The target is a DUF1844 domain-containing protein from Acidobacteriota, or possibly one domain of it, and the binder is a nanobody of 117 residues.

Target sequence: MNPAVPEASLTALMHLLAEQALMALGVPHPMMKDAPPANPAVARFYVDLLEVLKAKTEGARGAEESRQLEDLLYGLRMRVMDLKPAAGVPVDPKP

Starting nanobody: EVQLVESGGGLVQPGGSLRLSCVGSGRTSGIEAVGWYRQAPGQEPEFLARILLLTSTYYADSVKGRFTISRDLAKSTVYLQMDYLKPEDTAVYYCNAEFFDPEEDAWGQGTQVTVSS

Predicted structure:
């Protein structure tokens, strides 16, 4: 086991893409007073790559890999939504 | 719900090494980052190191070059390798899981590290 370089796997690929999305969102460090500015377009790009990976591996993933992928996408989509409302109005369905 | 259990602490001579483990169980797939902190009696907690989902790491200046954070995805485990330990590293060491939903953030119960002659 090499702690600096994880073993290649679908799980590692999913985590690599998700990590890049988090870095683009400027995920706050608990001890930092100022977070770097988020880049939502780059974050969405990496989320989109995870969606492509999901579609292209359909039927080829184990149950655990599928659950992990769904959980990562869910969490990342929530993170992206949290950044968008800071500039907008409350979302309310139109009649 | 996630549970975090630290292990690997103990008594070590100055200049020695220890490797701490933080083992997660339960819903670990909602975690976006894991960090290590330490607290000596009568002091505020001190951030040490943080790892995101794979390899992206950040270290406090006080431990940079001596401590290494890493993870084993298959075992749901995060490690803190501590080298060149000094008496001032004596503290209780805690791991912390940061979730996509911050209301789910969790702490372990801690492991004691004592660096003494």
């Amino acid at each position: 086991m090499n702690p600096a370089v994880p073993e290649a796997s679908l799980t590692a690929l999913m985590h690599l893409l998700a990590e890049q999305a988090l870095m683009a969102l400027g995920v706050p460090h608990p001890m930092m007073k100022d977070a770097p500015p988020a880049n939502p377009a780059v974050a969405r790009f990496y989320v989109d790559l995870l969606e492509v990976l999901k579609a292209k591996t359909e039927g080829a993933r184990g149950a655990e890999e599928s659950r992990q992928l769904e959980d990562l996408l869910y969490g990342l989509r929530m993170r992206v939504m949290d950044l968008k409302p800071a500039a907008g109005v409350p979302v309310d369905p139109k009649p | 719900e996630v549970q975090l259990v630290e292990s690997g602490g103990g008594l070590v001579q100055p200049g020695g090494s220890l490797r701490l483990s933080c083992v997660g169980s339960g819903r670990t797939s909602g975690i976006e980052a894991v960090g290590w902190y330490r607290q000596a009696p009568g002091q505020e907690p001190e951030f040490l190191a943080r790892i995101l989902l794979l390899t992206s790491t950040y270290y406090a200046d006080s431990v940079k070059g001596r401590f290494t954070i890493s993870r084993d995805l298959a075992k749901s485990t995060v490690y803190l390798q501590m080298d060149y330990l000094k008496p001032e590293d004596t503290a209780v060491y805690y791991c912390n899981a940061e979730f996509f939903d911050p209301e789910e953030d969790a702490w372990g119960q801690g492991t004691q590290v004592t660096v003494s002659s």

Residues are numbered sequentially along each chain, not by an antibody scheme. Every structure and outcome here comes from computer prediction, with nothing measured in an assay.

The starting nanobody lies across a largely helical surface. In CDR2, the backbone from Leu53 to Ser56 hydrogen bonds to target Glu19, while Leu53 and Leu54 rest on the surrounding helix. The binder's Phe47, Arg50 and Tyr58 meet the target loop from Pro28 to Met31. In CDR1, Ser29 hydrogen bonds to target Arg67 and Asp71, and Glu32 forms a salt bridge with target Arg79. Phe100 of CDR3 sits against target Leu22, Leu72, Gly75 and Leu76. Each mutant is made from and compared with the parent sequence, meaning the best design so far.

What does Glu32Tyr + Ser56Val, in CDR1 and CDR2, do?

The pair is predicted to be advantageous, and both substitutions enter the parent sequence. Tyr32 gives up the salt bridge but lies against target Leu22, Val27 and Arg79. Val56 keeps the backbone hydrogen bond to target Glu19 and also reaches Met23. Added nonpolar contact may outweigh the lost charge pair, though neither substitution can be credited alone.

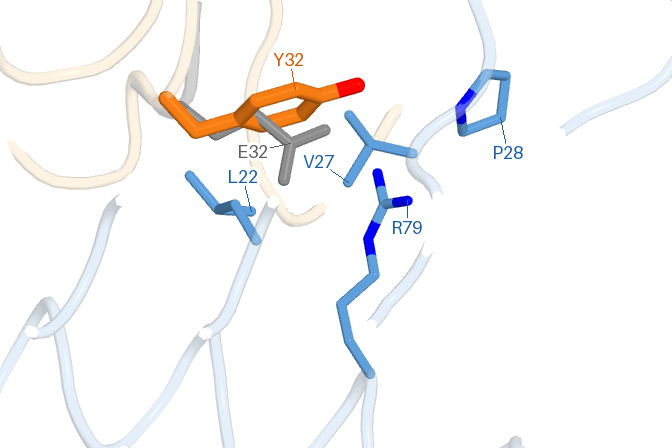
Glu32Tyr beside target Leu22, Val27, Pro28 and Arg79, with the old side chain gray, the new one orange and target residues blue, as in all close-ups. Each close-up shows one of several predicted models, with close polar atoms joined by dashes; some don't hold up in repeat predictions, and the text doesn't count them.

How does Leu53Pro + Tyr58Phe, both in CDR2, fare?

This mutant is predicted to be severely damaging, and no reliable complex emerges. In the parent sequence, Leu53 touches target His15, Ala18, Glu19, Leu22 and Leu72, and Tyr58 touches His29. Proline lacks the amide hydrogen needed to bond to target Glu19, making it the likelier cause, but the loss of the Tyr58 hydroxyl is not tested separately.

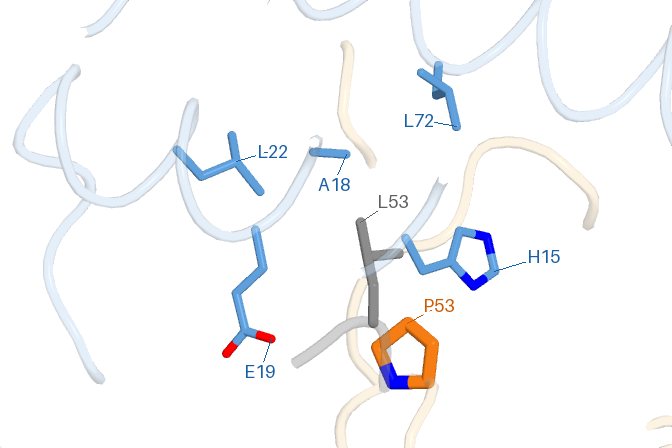
Leu53Pro with target His15, Ala18, Glu19, Leu22 and Leu72.

What about Thr55Lys in the same loop?

It too is predicted to be highly damaging, leaving the binding mode uncertain. Thr55 rests on target Pro6 and bonds to Glu19 through its backbone. A long, flexible lysine may fit this turn poorly, even with an acidic residue nearby.

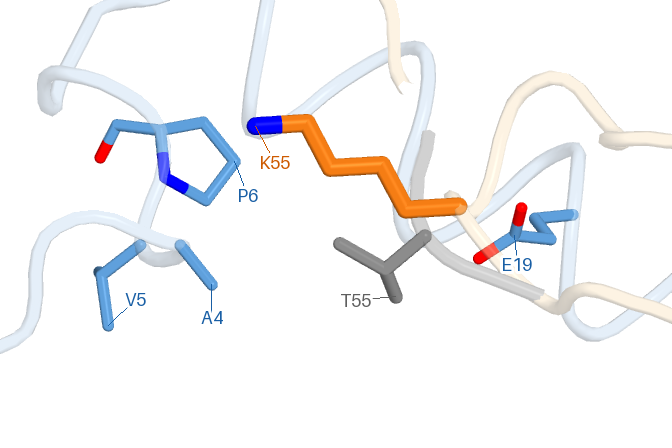
Thr55Lys laid onto the earlier pose, near target Ala4, Val5, Pro6 and Glu19.

What happens with Leu53Gln?

The substitution is predicted to be damaging. The nanobody shifts, and Gln53 touches only target His15, losing leucine's other contacts and the backbone bond to Glu19. Binder Leu54 loses its bond to that glutamate too, and Tyr32 leaves target Val27 and Arg79. A polar amide seems ill suited to this mostly nonpolar hollow.

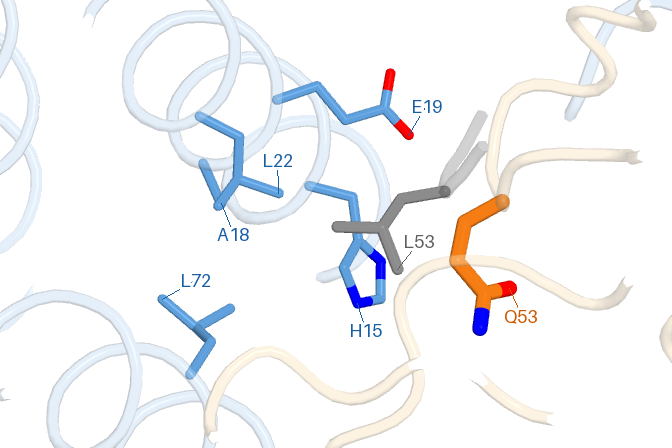
Leu53Gln among target His15, Ala18, Glu19, Leu22 and Leu72.

And the neighboring pair Leu52Val + Leu53Asp?

The prediction is strongly damaging, with no dependable placement of the nanobody. Leu52 ordinarily lies against target Glu19. Aspartate at 53 would put a negative charge beside that glutamate and among nonpolar side chains, a plausible cause that this double mutant alone cannot establish.

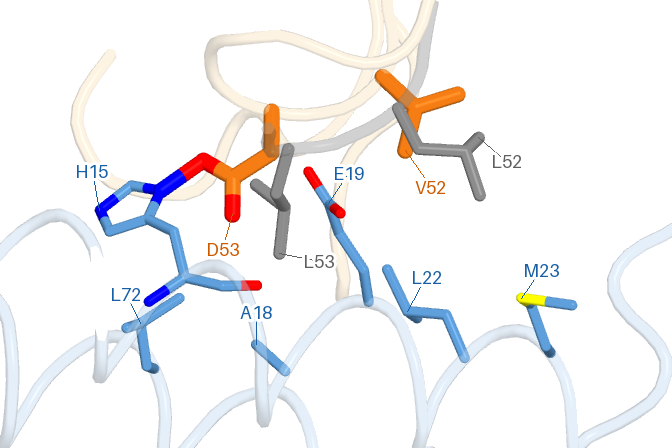
Leu52Val + Leu53Asp with target His15, Ala18, Glu19, Leu22, Met23 and Leu72.

What comes of Leu53Pro + Val56Pro?

The two prolines are predicted to be very damaging, and the complex cannot be modelled with confidence. Both original residues bond to target Glu19 through the backbone. Proline cannot donate such a bond, and it may also distort the loop.

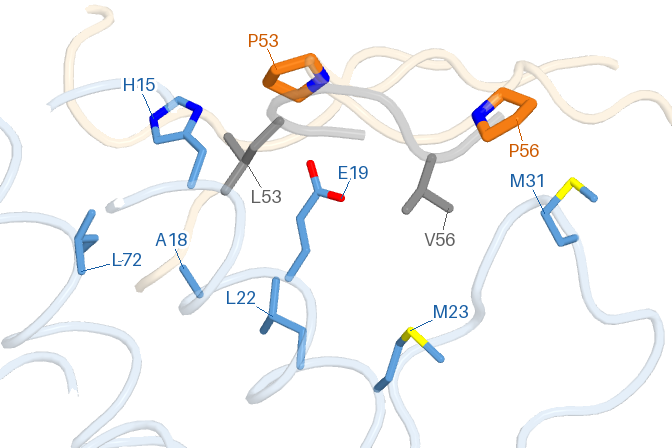
Leu53Pro + Val56Pro with target His15, Ala18, Glu19, Leu22, Met23, Met31 and Leu72.

How does Leu53Trp + Phe100Trp, spanning CDR2 and CDR3, compare?

It is predicted to be damaging. Trp53 keeps its backbone bond to target Glu19 but leaves Ala18, Leu22 and Leu72 for Pro6, Thr11 and Ala12. Trp100 now touches target Ala18 and Asp71 and loses Gly75. The whole nanobody moves, pulling its Thr55 off target Pro6. Two large rings may be more than this shared surface can hold in the original arrangement.

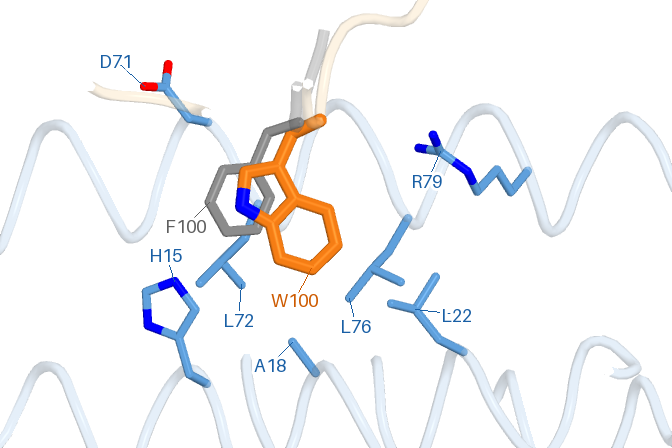
Phe100Trp with the old binder laid onto the new pose, near target His15, Ala18, Leu22, Asp71, Leu72, Leu76 and Arg79.

What is the effect of Leu54Tyr + Val56His in CDR2?

These substitutions are predicted to be tolerated, with no clear gain, so the parent sequence stays. Tyr54 keeps leucine's contacts with target Pro6, Ala12, His15 and Leu16 and adds packing against Glu19, which binder Leu53 loses. His56 meets target Glu19 and Met23 as valine does. Both backbone bonds survive, suggesting that both positions have room for a ring.

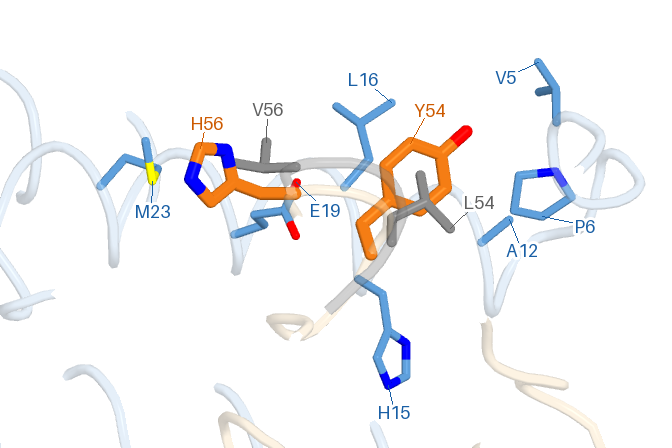
Leu54Tyr + Val56His with target Val5, Pro6, Ala12, His15, Leu16, Glu19 and Met23.

Where does Thr55Ser + Phe100Glu lead?

The result is predicted to be severely damaging, without a credible bound arrangement. Serine removes a methyl group from the residue resting on target Pro6. Glutamate puts a charge where the Phe100 ring covers target Leu22, Leu72, Gly75 and Leu76, which is probably costly.

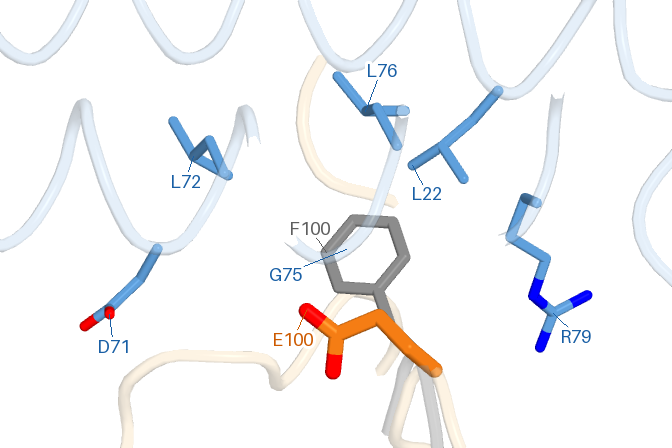
Phe100Glu laid onto the earlier pose, near target Leu22, Asp71, Leu72, Gly75, Leu76 and Arg79.

What does Thr55Ser do alone?

It is predicted to be damaging, though less so than the pair, implying that Phe100Glu adds harm of its own. Ser55 holds neither target Pro6 nor Glu19 steadily. The nanobody shifts, and its Tyr32 loses target Val27 and Arg79. Since lysine also does poorly here, threonine's compact, branched shape may help set the turn.

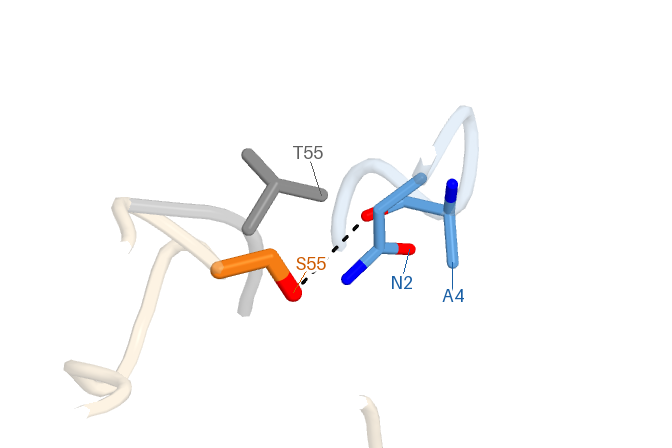
Thr55Ser with the old binder laid onto the new pose, near target Asn2 and Ala4.

How about Leu53Ile?

Although the residues are isomers, the swap is predicted to be highly damaging, and no trustworthy pose is found. Isoleucine branches closer to the backbone, which may crowd the loop or prevent it from reaching target Ala18, Leu22 and Leu72 as leucine does. Being hydrophobic is apparently not enough.

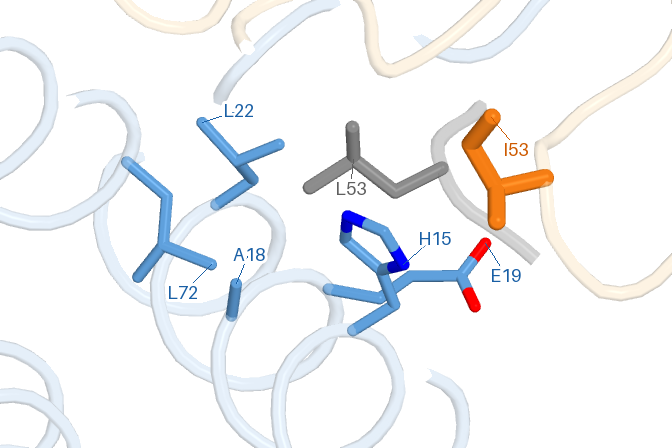
Leu53Ile against target His15, Ala18, Glu19, Leu22 and Leu72.

What follows from Ser29Thr + Phe100Ile, in CDR1 and CDR3?

This combination is predicted to be strongly damaging, and the nanobody finds no convincing position. Threonine retains a hydroxyl that could bond to target Asp71 as Ser29 does, whereas isoleucine cannot reproduce the flat ring lying over target Gly75 and the nearby leucines. That points toward position 100, without isolating it.

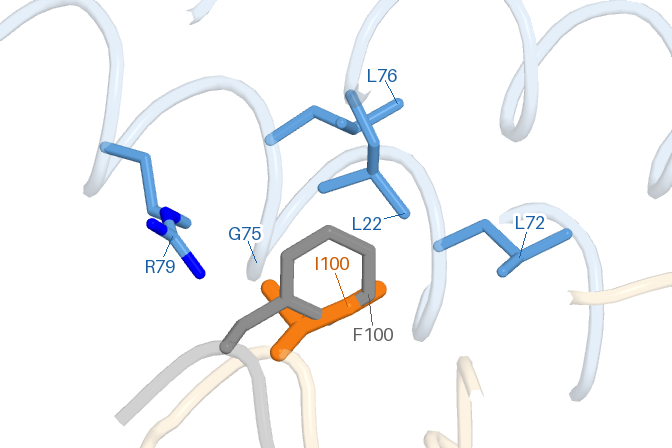
Phe100Ile with target Leu22, Leu72, Gly75, Leu76 and Arg79.

And Leu53Val + Tyr58Phe?

Heavy damage is predicted, again with the pose unresolved. Valine is shorter than leucine and branches like isoleucine, so it may likewise miss target Leu22 and Leu72. The effect of Phe58 beside target His29 remains unknown.

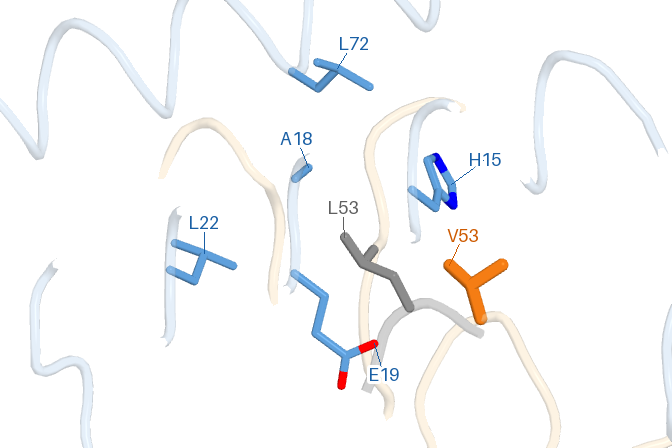
Leu53Val with target His15, Ala18, Glu19, Leu22 and Leu72.

How does Leu52Val behave by itself?

It is predicted to be tolerated, about level with the parent sequence, and is not kept. Val52 touches target Leu22 instead of Glu19. Binder Leu53 and Val56 lose their backbone bonds to that glutamate, while Thr55 gains a hydrogen bond to it. This points to aspartate as the main problem in Leu52Val + Leu53Asp.

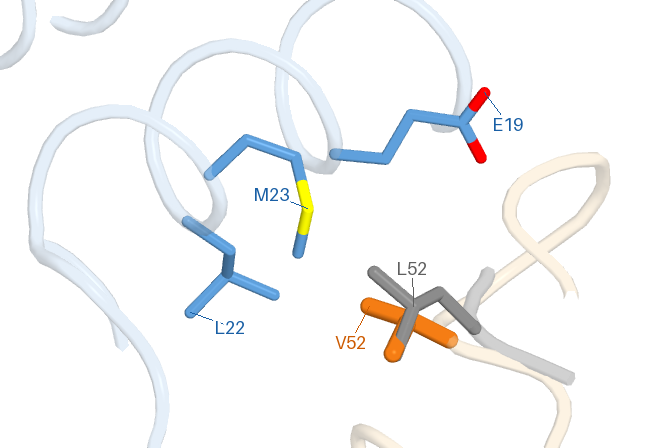
Leu52Val near target Glu19, Leu22 and Met23.

What about Leu52Lys?

Lysine is predicted to be very damaging, and yields no reliable complex. It could in principle pair with target Glu19, which Leu52 touches. As valine is accepted, the position seems to need a nonpolar group, and a long charged chain may disturb the loop around that glutamate.

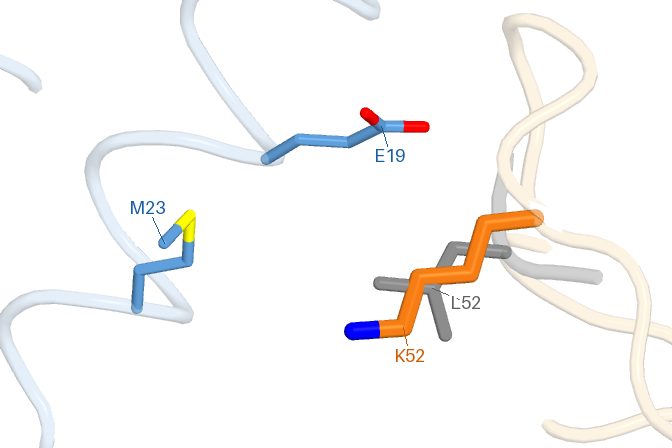
Leu52Lys near target Glu19 and Met23.

What does Arg50Phe, at the base of CDR2, change?

The substitution is predicted to be tolerated, with little net effect, and the parent sequence is retained. The hydrogen bond to the backbone of target Pro28 disappears, but the ring stays against His29 and reaches Met32. Binder Leu52 also gains contact with target Met23, so packing may compensate for the lost bond.

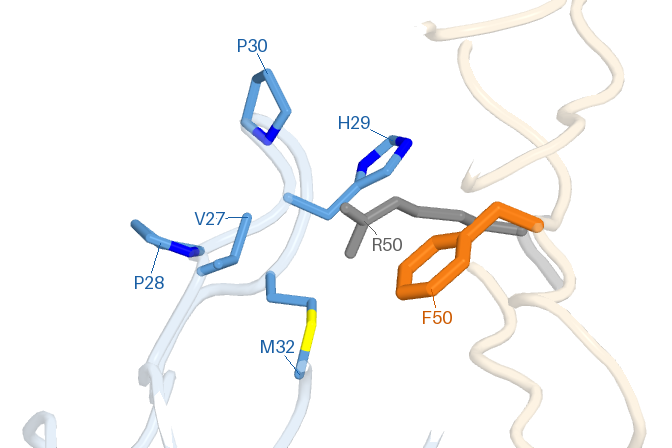
Arg50Phe beside target Val27, Pro28, His29, Pro30 and Met32.

How does Leu54Phe fare?

It is predicted to be advantageous and joins the parent sequence. Phe54 preserves the backbone bond to target Glu19 and the contacts with Pro6, Ala12, His15 and Leu16, and now packs against Glu19 too. Elsewhere, binder Leu52 gains target Leu22 and Val27 as Phe100 and Tyr32 respectively lose them. A broader ring may cover this patch better. Tyr54 makes the same contacts without a gain, however, so its hydroxyl or the accompanying His56 may offset the benefit.

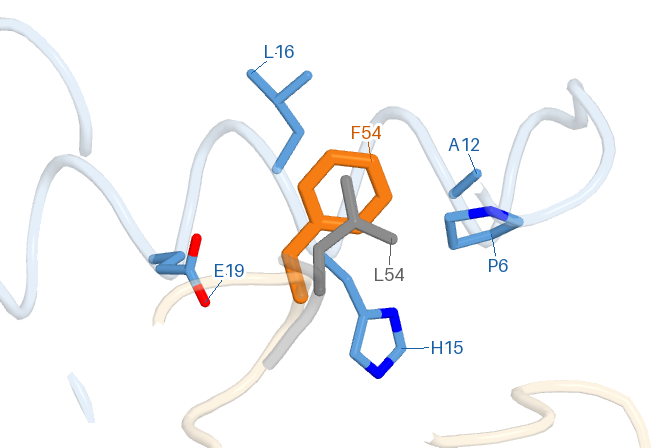
Leu54Phe against target Pro6, Ala12, His15, Leu16 and Glu19.

What results from Gly30Arg + Phe99Ala, in CDR1 and CDR3?

This mutant is predicted to be advantageous and becomes the parent sequence. Gly30 has no lasting contact, whereas Arg30 lies against target Asp71 and Tyr74, where a positive charge should be welcome. Phe99 only grazes target Arg79, so alanine sacrifices little. Binder Ser29 also gains a hydrogen bond to target Asp71 and contact with Gln68, and Phe100 gains target Leu72. The two substitutions' shares cannot be separated.

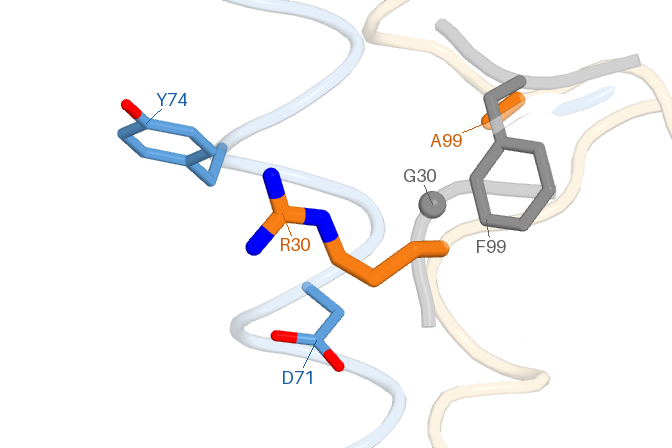
Gly30Arg + Phe99Ala, with target Asp71 and Tyr74 drawn.

What happens with Ser29Leu in CDR1?

Leucine is predicted to be damaging and is not adopted. It touches target Arg67 as well as Gln68 and Asp71, but cannot make serine's hydrogen bond to Asp71, and binder Phe100 loses target Leu72. On this polar patch, a hydroxyl appears more useful than extra bulk.

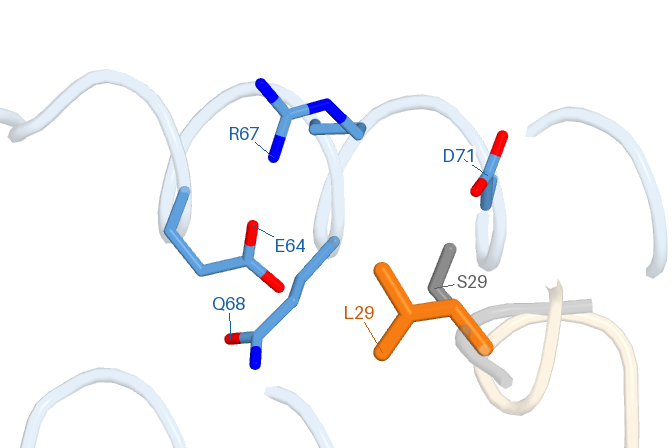
Ser29Leu near target Glu64, Arg67, Gln68 and Asp71.

The best design overall carries Gly30Arg + Glu32Tyr + Leu54Phe + Ser56Val + Phe99Ala. It is predicted to be far better than the start, although its modelled interface is only moderately certain.

Final nanobody: EVQLVESGGGLVQPGGSLRLSCVGSGRTSRIYAVGWYRQAPGQEPEFLARILLFTVTYYADSVKGRFTISRDLAKSTVYLQMDYLKPEDTAVYYCNAEAFDPEEDAWGQGTQVTVSS

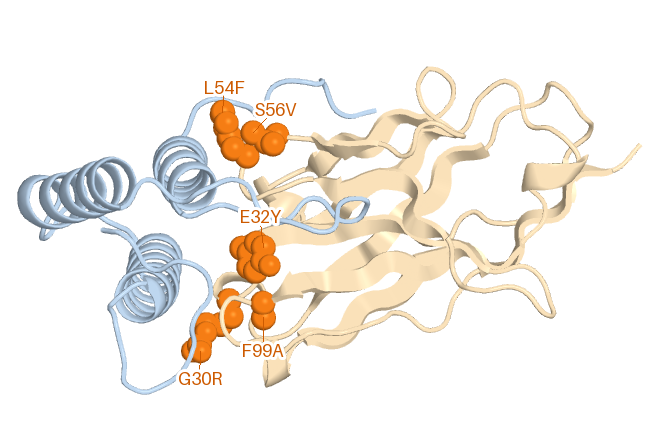
The whole final complex, with the target pale blue, the binder pale orange and side chains that differ from the start as orange spheres.

So what does this target want from a binder?

The predictions favor a CDR2 whose backbone, from 53 to 56, bonds to target Glu19. They favor leucine specifically at 53, reaching toward target Ala18, Leu22 and Leu72, phenylalanine at 54 over target Pro6 and the adjacent helix, and threonine at 55. Position 52 accepts leucine or valine, and position 50 arginine or phenylalanine.

Around this core, they favor keeping Phe100 on target Leu72, Gly75 and Leu76, and placing Ser29 and Arg30 by target Asp71. Tyr32 and Val56 suit target Leu22 and Met23, though their support comes as a pair, as does that for Arg30 and Ala99. The predictions disfavor proline in the Glu19-binding stretch, lysine at 52 or 55, serine at 55, leucine at 29, a charge at 100, and every replacement tried for Leu53.